Nanobody substitutions against an Alphaproteobacteria toxin

The target was a toxin from Alphaproteobacteria, possibly a single domain of it.

Target sequence: MRRLDFARAALADLDAIYRHSLTEFGEAQADHYAGMIDAAFQLLAEFPEAGVLVPDRVDGLRRRNVGAHAILYQALTNRVRIVRLLHQRMDPNRHL

Starting nanobody, numbered sequentially along the chain: EVQLVESGGGLVQAGGSLRLSCVASGIDVETSRLAWYRQPPGNERDWVATIFLISTKYADSVKGRFTVSRDNAKNTLYLQMNSLEPEDTATYYCWDYEDKIWGQGTLVTVSS

Here is the predicted structure of the unmutated complex.
């Protein structure tokens, strides 16, 4: 199981996702969704290659969907670096 | 090396409030999966709350009364305990899931 590491943009994405969920659906749903995202991070820490490689990149960026969002991350030697969380309809190459 | 140091325990009357602190070194509380546990006298350690990024979870016995939070600038995890009951009497520990490290604990005694 690799250690999780977070880019500042990913932390900001998480904050925005939670605030949006809280506003739109209330605390119970927002907490549930946060738990889904947490479970997805743990899956990636245990299985770093579970996500698919994002095409047309040289940096090894991978994508794994959770709910309405995609986790964009890199499977590094000793850690999984979470780079962004983008809505599934967003093009990773335009928003990184 | 990871170190966790709890403080803020003491004697408080039922219905009162207390805030515990867990100062961390060797990790960043902002991005760590951390928990509070408590050990009542003569009993096993019980889970109280977990925080990881935006995700928080609480044991049913404390939900609505206890709040976990952190101050990233001070690298400190907090447990705000309100509406305390004698059953909350315990030594409180913080726990780092990734490194499997406990703090030394801080004693909370709630009197009637």
């Amino acid at each position: 199981m690799r250690r999780l590491d977070f880019a500042r943009a990913a932390l900001a994405d998480l904050d925005a996702i939670y605030r949006h969920s809280l506003t739109e659906f209330g605390e119970a749903q927002a907490d549930h969704y946060a738990g889904m995202i947490d479970a997805a991070f743990q899956l990636l820490a245990e299985f770093p290659e579970a996500g698919v490689l994002v095409p047309d990149r040289v940096d090894g960026l991978r994508r794994r969907n959770v709910g309405a969002h995609a986790i964009l991350y890199q499977a590094l030697t000793n850690r999984v670096r979470i780079v962004r969380l983008l809505h599934q309809r967003m093009d990773p190459n335009r928003h990184l | 090396e990871v170190q966790l140091v709890e403080s803020g325990g003491g004697l408080v009357q039922a219905g009162g409030s207390l805030r515990l602190s867990c100062v961390a070194s060797g990790i960043d509380v902002e991005t760590s999966r951390l928990a509070w546990y408590r050990q009542p006298p003569g009993n096993e350690r019980d889970w109280v709350a977990t925080i990881f990024l935006i995700s928080t979870k609480y044991a049913d016995s404390v939900k609505g009364r206890f709040t976990v939070s952190r101050d990233n600038a001070k690298n400190t995890l907090y447990l705000q305990m309100n509406s305390l009951e004698p059953e909350d009497t315990a030594t409180y520990y913080c726990w780092d899931y990734e490194d499997k490290i406990w703090g030394q604990g801080t004693l909370v005694t709630v009197s009637s």

All structures and outcomes here were predicted by computation and judged at the binding interface, not measured.

The first candidate was L53K, in the binder's CDR2, where leucine packed against target F6, L14 and F41. With L53K, the binder ranked far below the starting design in predicted binding. No reliable bound arrangement emerged, plausibly because a charged amine is costly to bury among hydrophobic side chains. The starting design remained the incumbent, the best so far.

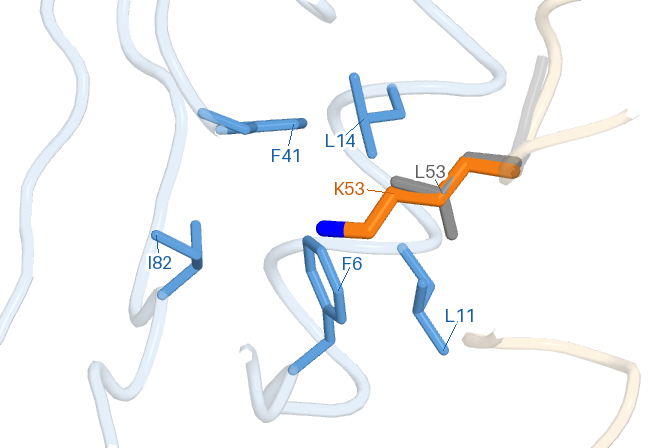
L53K overlaid on the earlier pose, with the old side chain in gray, the new one in orange and target F6, L11, L14, F41 and I82 in blue. The close-ups each come from a single predicted structure, whose polar contacts are dashed; the description keeps to bonds found in a majority of the models.

F52Y changed the neighboring CDR2 phenylalanine, which lay against target L4, F6 and D38. The model indicated that F52Y greatly weakened the interface, and it could not place the binder with confidence. Tyrosine adds only a hydroxyl, so the site may have lacked room at the ring's tip.

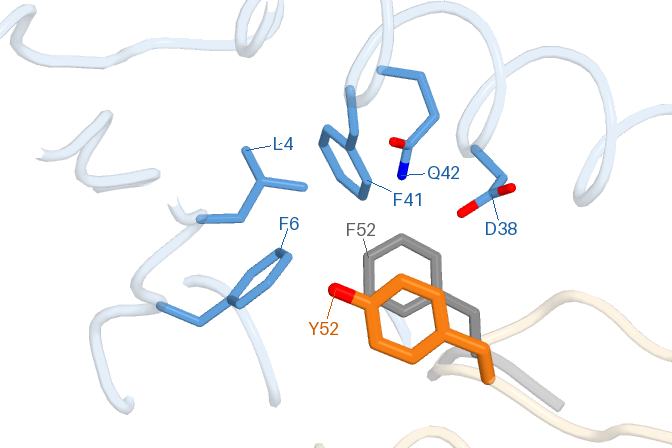
F52Y with target L4, F6, D38, F41 and Q42.

In CDR1, T31S replaced a threonine that touched target F6 and L11. The T31S variant was dropped, as it was predicted to bind far worse. Its position on the target was uncertain. Serine keeps the hydroxyl but lacks the methyl group, which probably supplied the nonpolar contact.

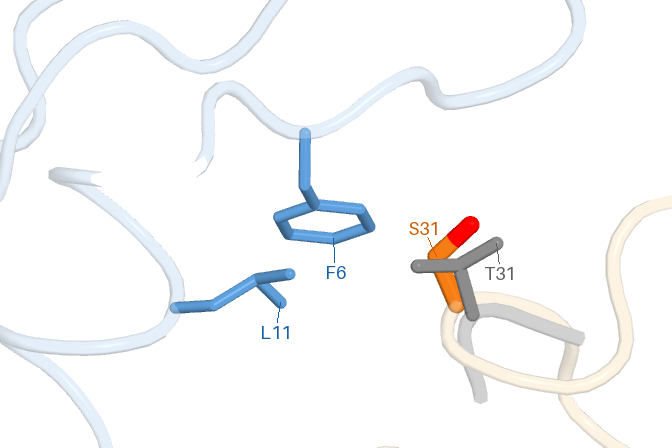
T31S with target F6 and L11.

L53R returned to the binder leucine that met target F6, L14 and F41. The predicted effect of L53R was weaker binding, and it was set aside. Arginine kept L14 and F41, lost F6 and formed a salt bridge with target D38. Elsewhere, binder S55 gained a hydrogen bond to D38 and F52 reached target Q42, but binder R33 lost its own D38 bridge and I54 left target L14 and Y18. The new charge pair seemed merely to displace an existing one, at a cost in packing.

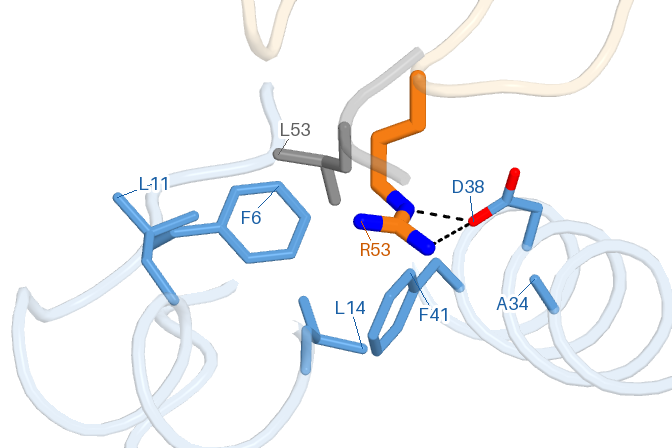
L53R with target F6, L11, L14, A34, D38 and F41.

T31P put proline in place of the CDR1 threonine resting on target F6 and L11. With T31P, the binder was predicted to rank far below the incumbent. No dependable complex was obtained. Proline offers nonpolar surface, but it restricts the backbone and may have disturbed the fit that threonine provided.

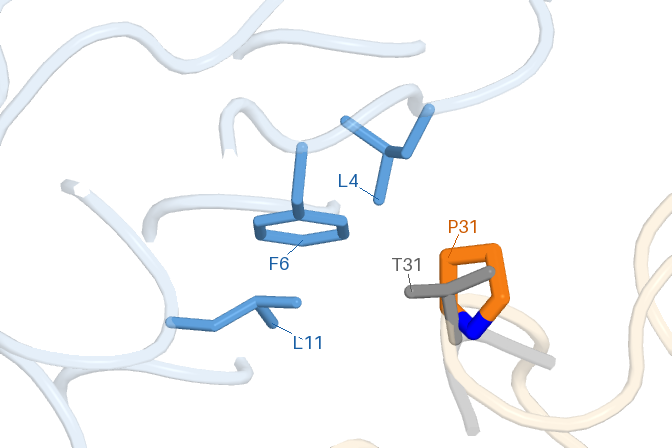
T31P with target L4, F6 and L11.

F52W enlarged the binder ring that contacted target L4, F6 and D38. The model suggested that F52W weakened the interface, and it was not kept. The binding geometry was unresolved, though the result was consistent with a space suited to nothing larger than phenylalanine.

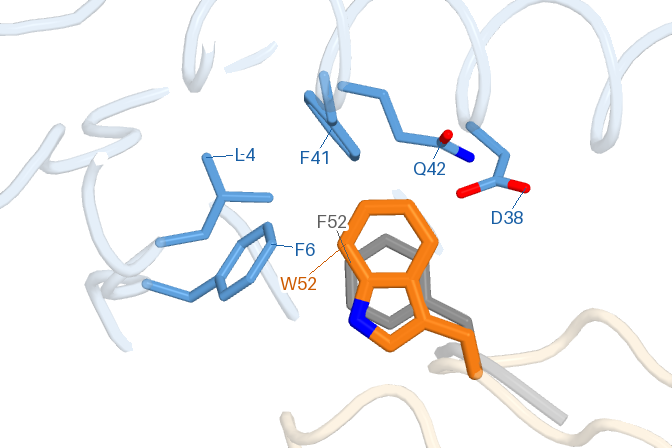
F52W with target L4, F6, D38, F41 and Q42.

R33L exchanged the CDR1 arginine that formed a salt bridge with target D38 and leaned on Q42. This variant was discarded, with much poorer predicted binding. The model found no convincing placement for it. Leucine is shorter and uncharged, so it presumably left the aspartate without its partner.

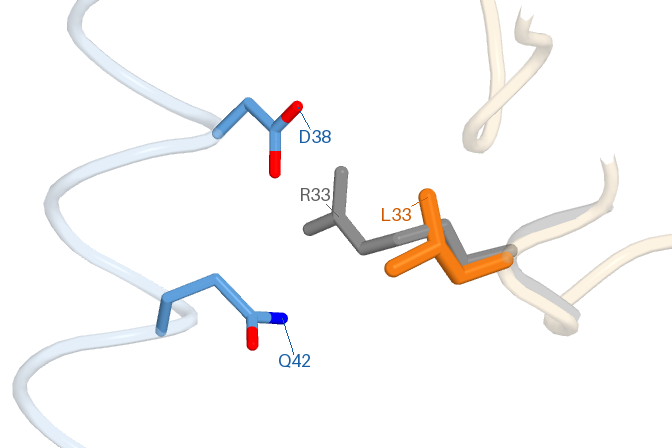
R33L overlaid on the earlier pose, with target D38 and Q42.

T56H altered a CDR2 threonine that had no consistent contact with the target. The predicted effect of T56H was stronger binding, and it became the incumbent. Histidine only grazed target Y18 and D31. Its longer, polar ring may have extended the edge of the interface without sacrificing an existing interaction, although such light contacts did not fully explain the gain.

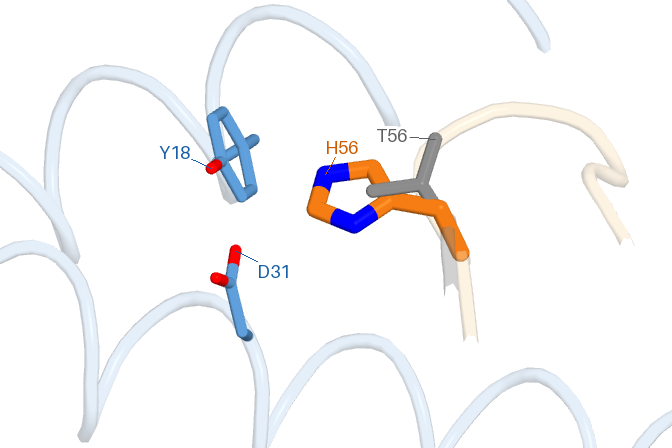
T56H with target Y18 and D31.

F52W was then tried on the design carrying H56, again replacing the phenylalanine set against target L4, F6 and D38. With F52W, the binder was predicted to rank far below the incumbent. This time contacts could be read: tryptophan kept all three partners and added target F41 and Q42. The contacts did not account for the loss. A bulkier ring may touch more residues while fitting less well.

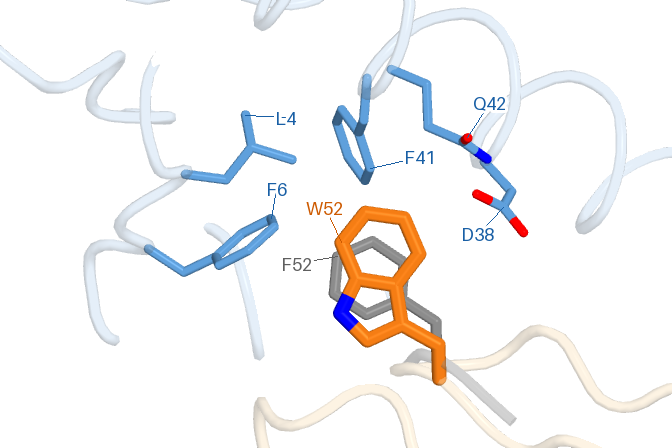
F52W in the H56 design, with target L4, F6, D38, F41 and Q42.

In CDR3, E98T replaced a glutamate that packed against target R3 and formed a salt bridge with it. According to the model, E98T weakened the interface, so the incumbent stood. Threonine still touched R3 but could not pair with its charge. Binder S32 gained a hydrogen bond and D96 a salt bridge to R3, and F52 reached target F41, while binder I54 and S55 lost target L14 and A34, respectively. These rearrangements apparently did not make up for the glutamate.

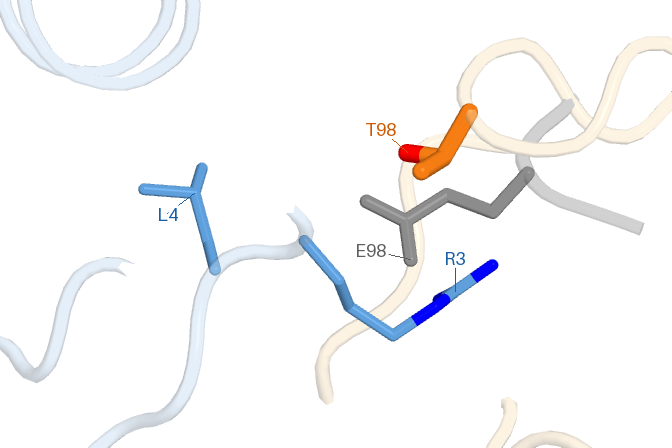
E98T with target R3 and L4.

L53M substituted methionine for the binder leucine nestled against target F6, L14 and F41. The L53M variant was rejected, being expected to bind far worse. It had no trustworthy docked structure. Since methionine is also nonpolar, charge alone could not explain the results at this position. Lysine, arginine and methionine are all long and flexible, which suggested that leucine's compact, branched shape mattered.

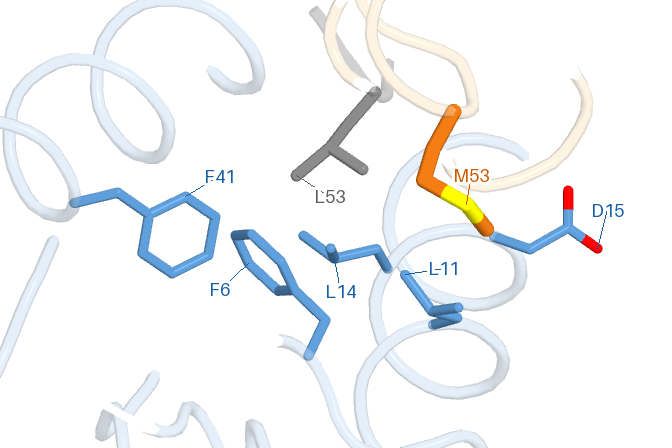
L53M with target F6, L11, L14, D15 and F41.

R33Y placed tyrosine at the binder arginine, whose contact in this incumbent was the salt bridge to target D38. The expected effect of R33Y was much weaker binding, and it was not retained. The complex could not be modelled reliably. Tyrosine can donate a hydrogen bond, but a rigid, neutral ring was probably a poor stand-in for a flexible cation.

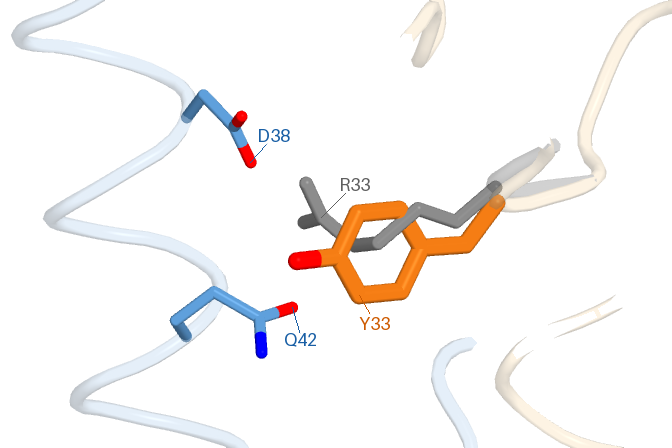
R33Y overlaid on the earlier pose, with target D38 and Q42.

S55R lengthened the CDR2 serine that sat against A34 and D38 on a target helix. With S55R, the binder trailed the incumbent in predicted binding by a wide margin. No clear binding mode appeared. A positive charge near an aspartate might look attractive, but serine lay close to the helix and arginine may simply not have fitted.

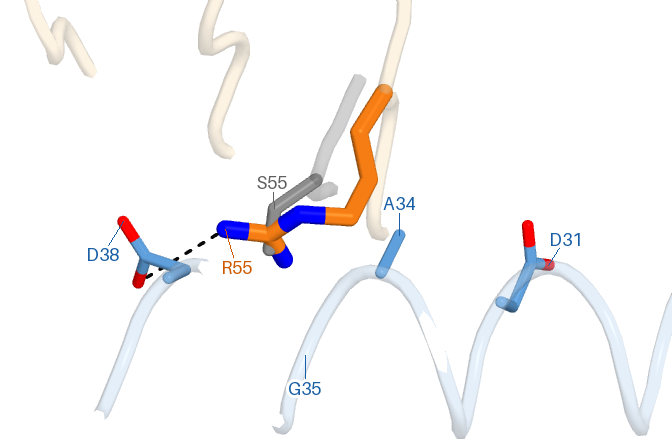
S55R with target D31, A34, G35 and D38.

S55H put histidine at the same binder serine, beside target A34 and D38. The model predicted that S55H severely weakened the interface, and it left the binder's orientation in doubt. Histidine is shorter than arginine, but its ring is still much wider than serine, so crowding was again a plausible cause.

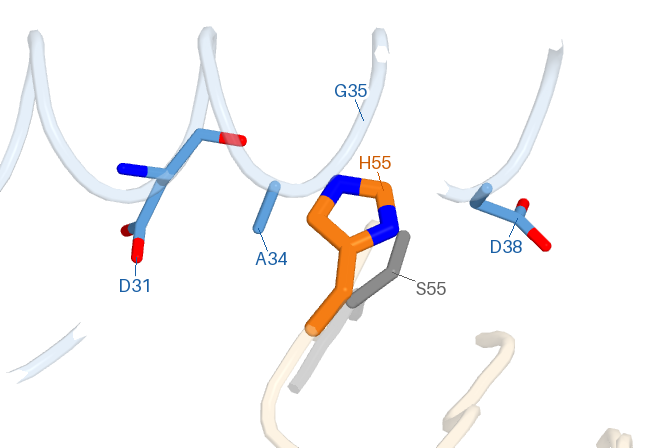
S55H with target D31, A34, G35 and D38.

R33N swapped the binder arginine paired with target D38 for asparagine. This variant was dropped for far worse predicted binding. No credible bound structure resulted. Leucine, tyrosine and asparagine differ widely, yet all lack arginine's positive charge and flexible reach, the probable requirements here.

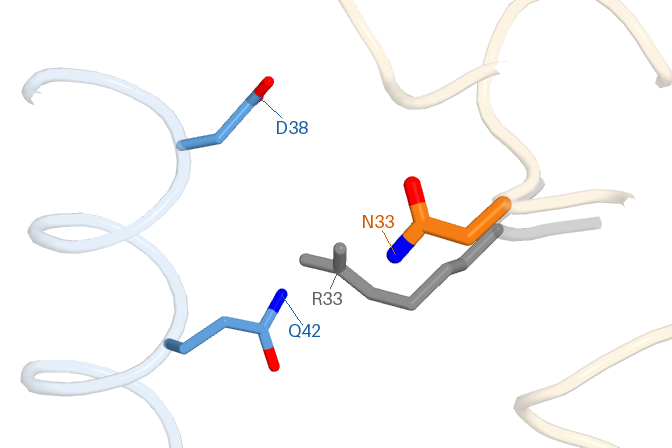
R33N with target D38 and Q42.

S55Y introduced tyrosine where the binder serine met target A34 and D38. The computed effect of S55Y was that binding became far weaker, and the incumbent was unchanged. The prediction settled on no firm arrangement. Tyrosine retains a hydroxyl but carries it on a large ring. Every replacement here was bigger than serine, pointing to a limit on size.

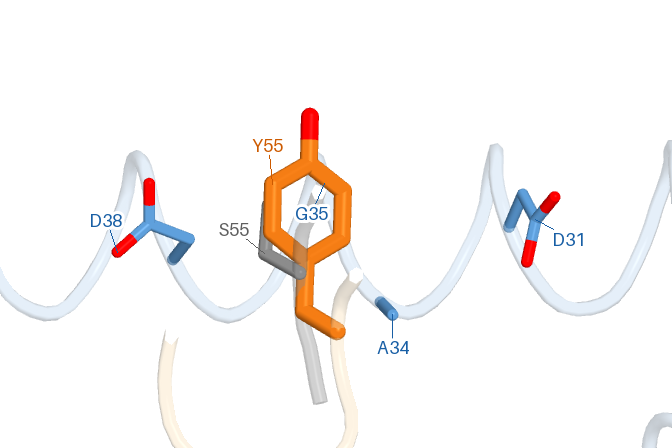
S55Y with target D31, A34, G35 and D38.

E98W replaced the CDR3 glutamate that lay along target R3 and paired with its charge. With E98W, the binder fell far below the incumbent in predicted binding. Tryptophan spread across target M1, R2 and R3 but made no salt bridge. As with threonine, losing the negative charge was the likely problem, and extra contact with the possibly mobile start of the chain did not appear to compensate.

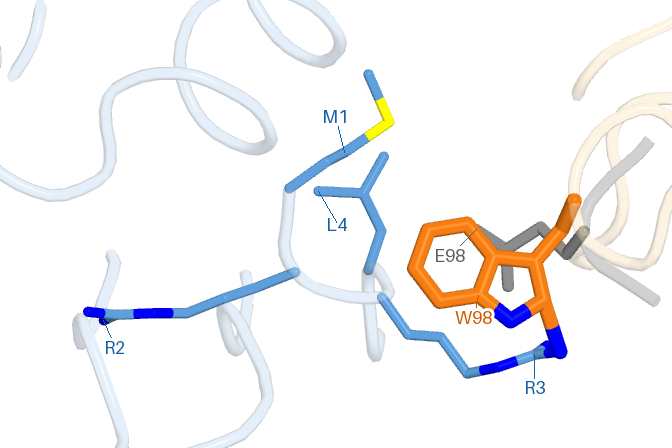
E98W with target M1, R2, R3 and L4.

I54H changed the CDR2 isoleucine that packed against target L14, Y18 and A34. The model indicated that I54H strengthened the interface, and it became the incumbent. Histidine kept L14 and Y18, gave up A34, and both touched and hydrogen-bonded to target D15. Binder L53 lost its contact with L14, and S55 its contact with A34. The ring probably suited this boundary between nonpolar and acidic surface because it could pack and hydrogen-bond at once.

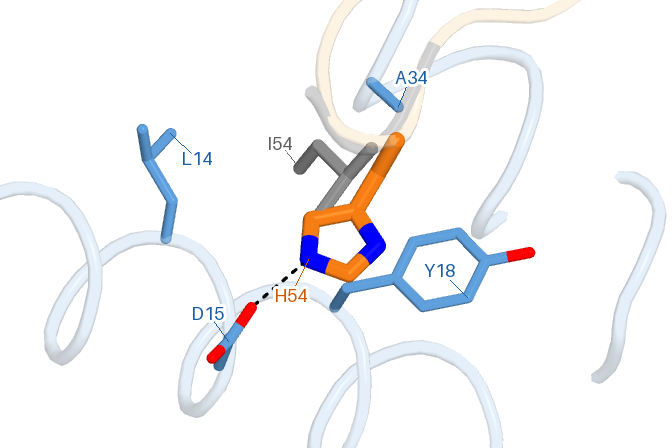
I54H with target L14, D15, Y18 and A34.

The best design overall carried T56H and I54H, and its predicted binding was far better than that of the starting nanobody. In its confidently modelled interface, binder H54, S55 and H56 formed hydrogen bonds to target D15, D38 and D31, respectively.

Final sequence: EVQLVESGGGLVQAGGSLRLSCVASGIDVETSRLAWYRQPPGNERDWVATIFLHSHKYADSVKGRFTVSRDNAKNTLYLQMNSLEPEDTATYYCWDYEDKIWGQGTLVTVSS

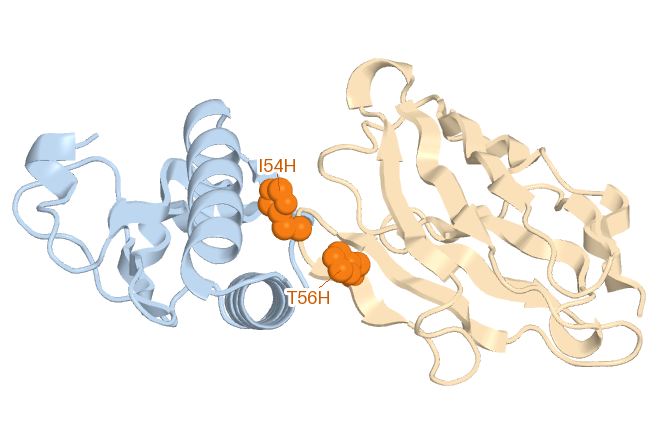
The final complex, with the target in pale blue, the binder in pale orange and the I54H and T56H side chains as orange spheres.

For this target, the predictions favored a closely fitted hydrophobic center: binder T31 against target F6 and L11, F52 against L4, F6 and D38, and L53 against F6 and F41. Threonine, phenylalanine and leucine each outranked every replacement tried, including conservative ones.

Around that center, they favored complementary charges, with binder R33 facing target D38 and E98 facing target R3. Binder E30 and D99 also formed salt bridges, to target R8 and R3, but were never varied. The modelled gains came from histidines at binder positions 54 and 56, within reach of target Y18 and the acidic D15 and D31, while position 55 between them did best as a small serine.

The predictions argued against long or charged side chains at binder position 53, larger rings at 52, bulk at 55, and removing the charge at 33 or 98. Touching more target residues was no guarantee of better predicted binding.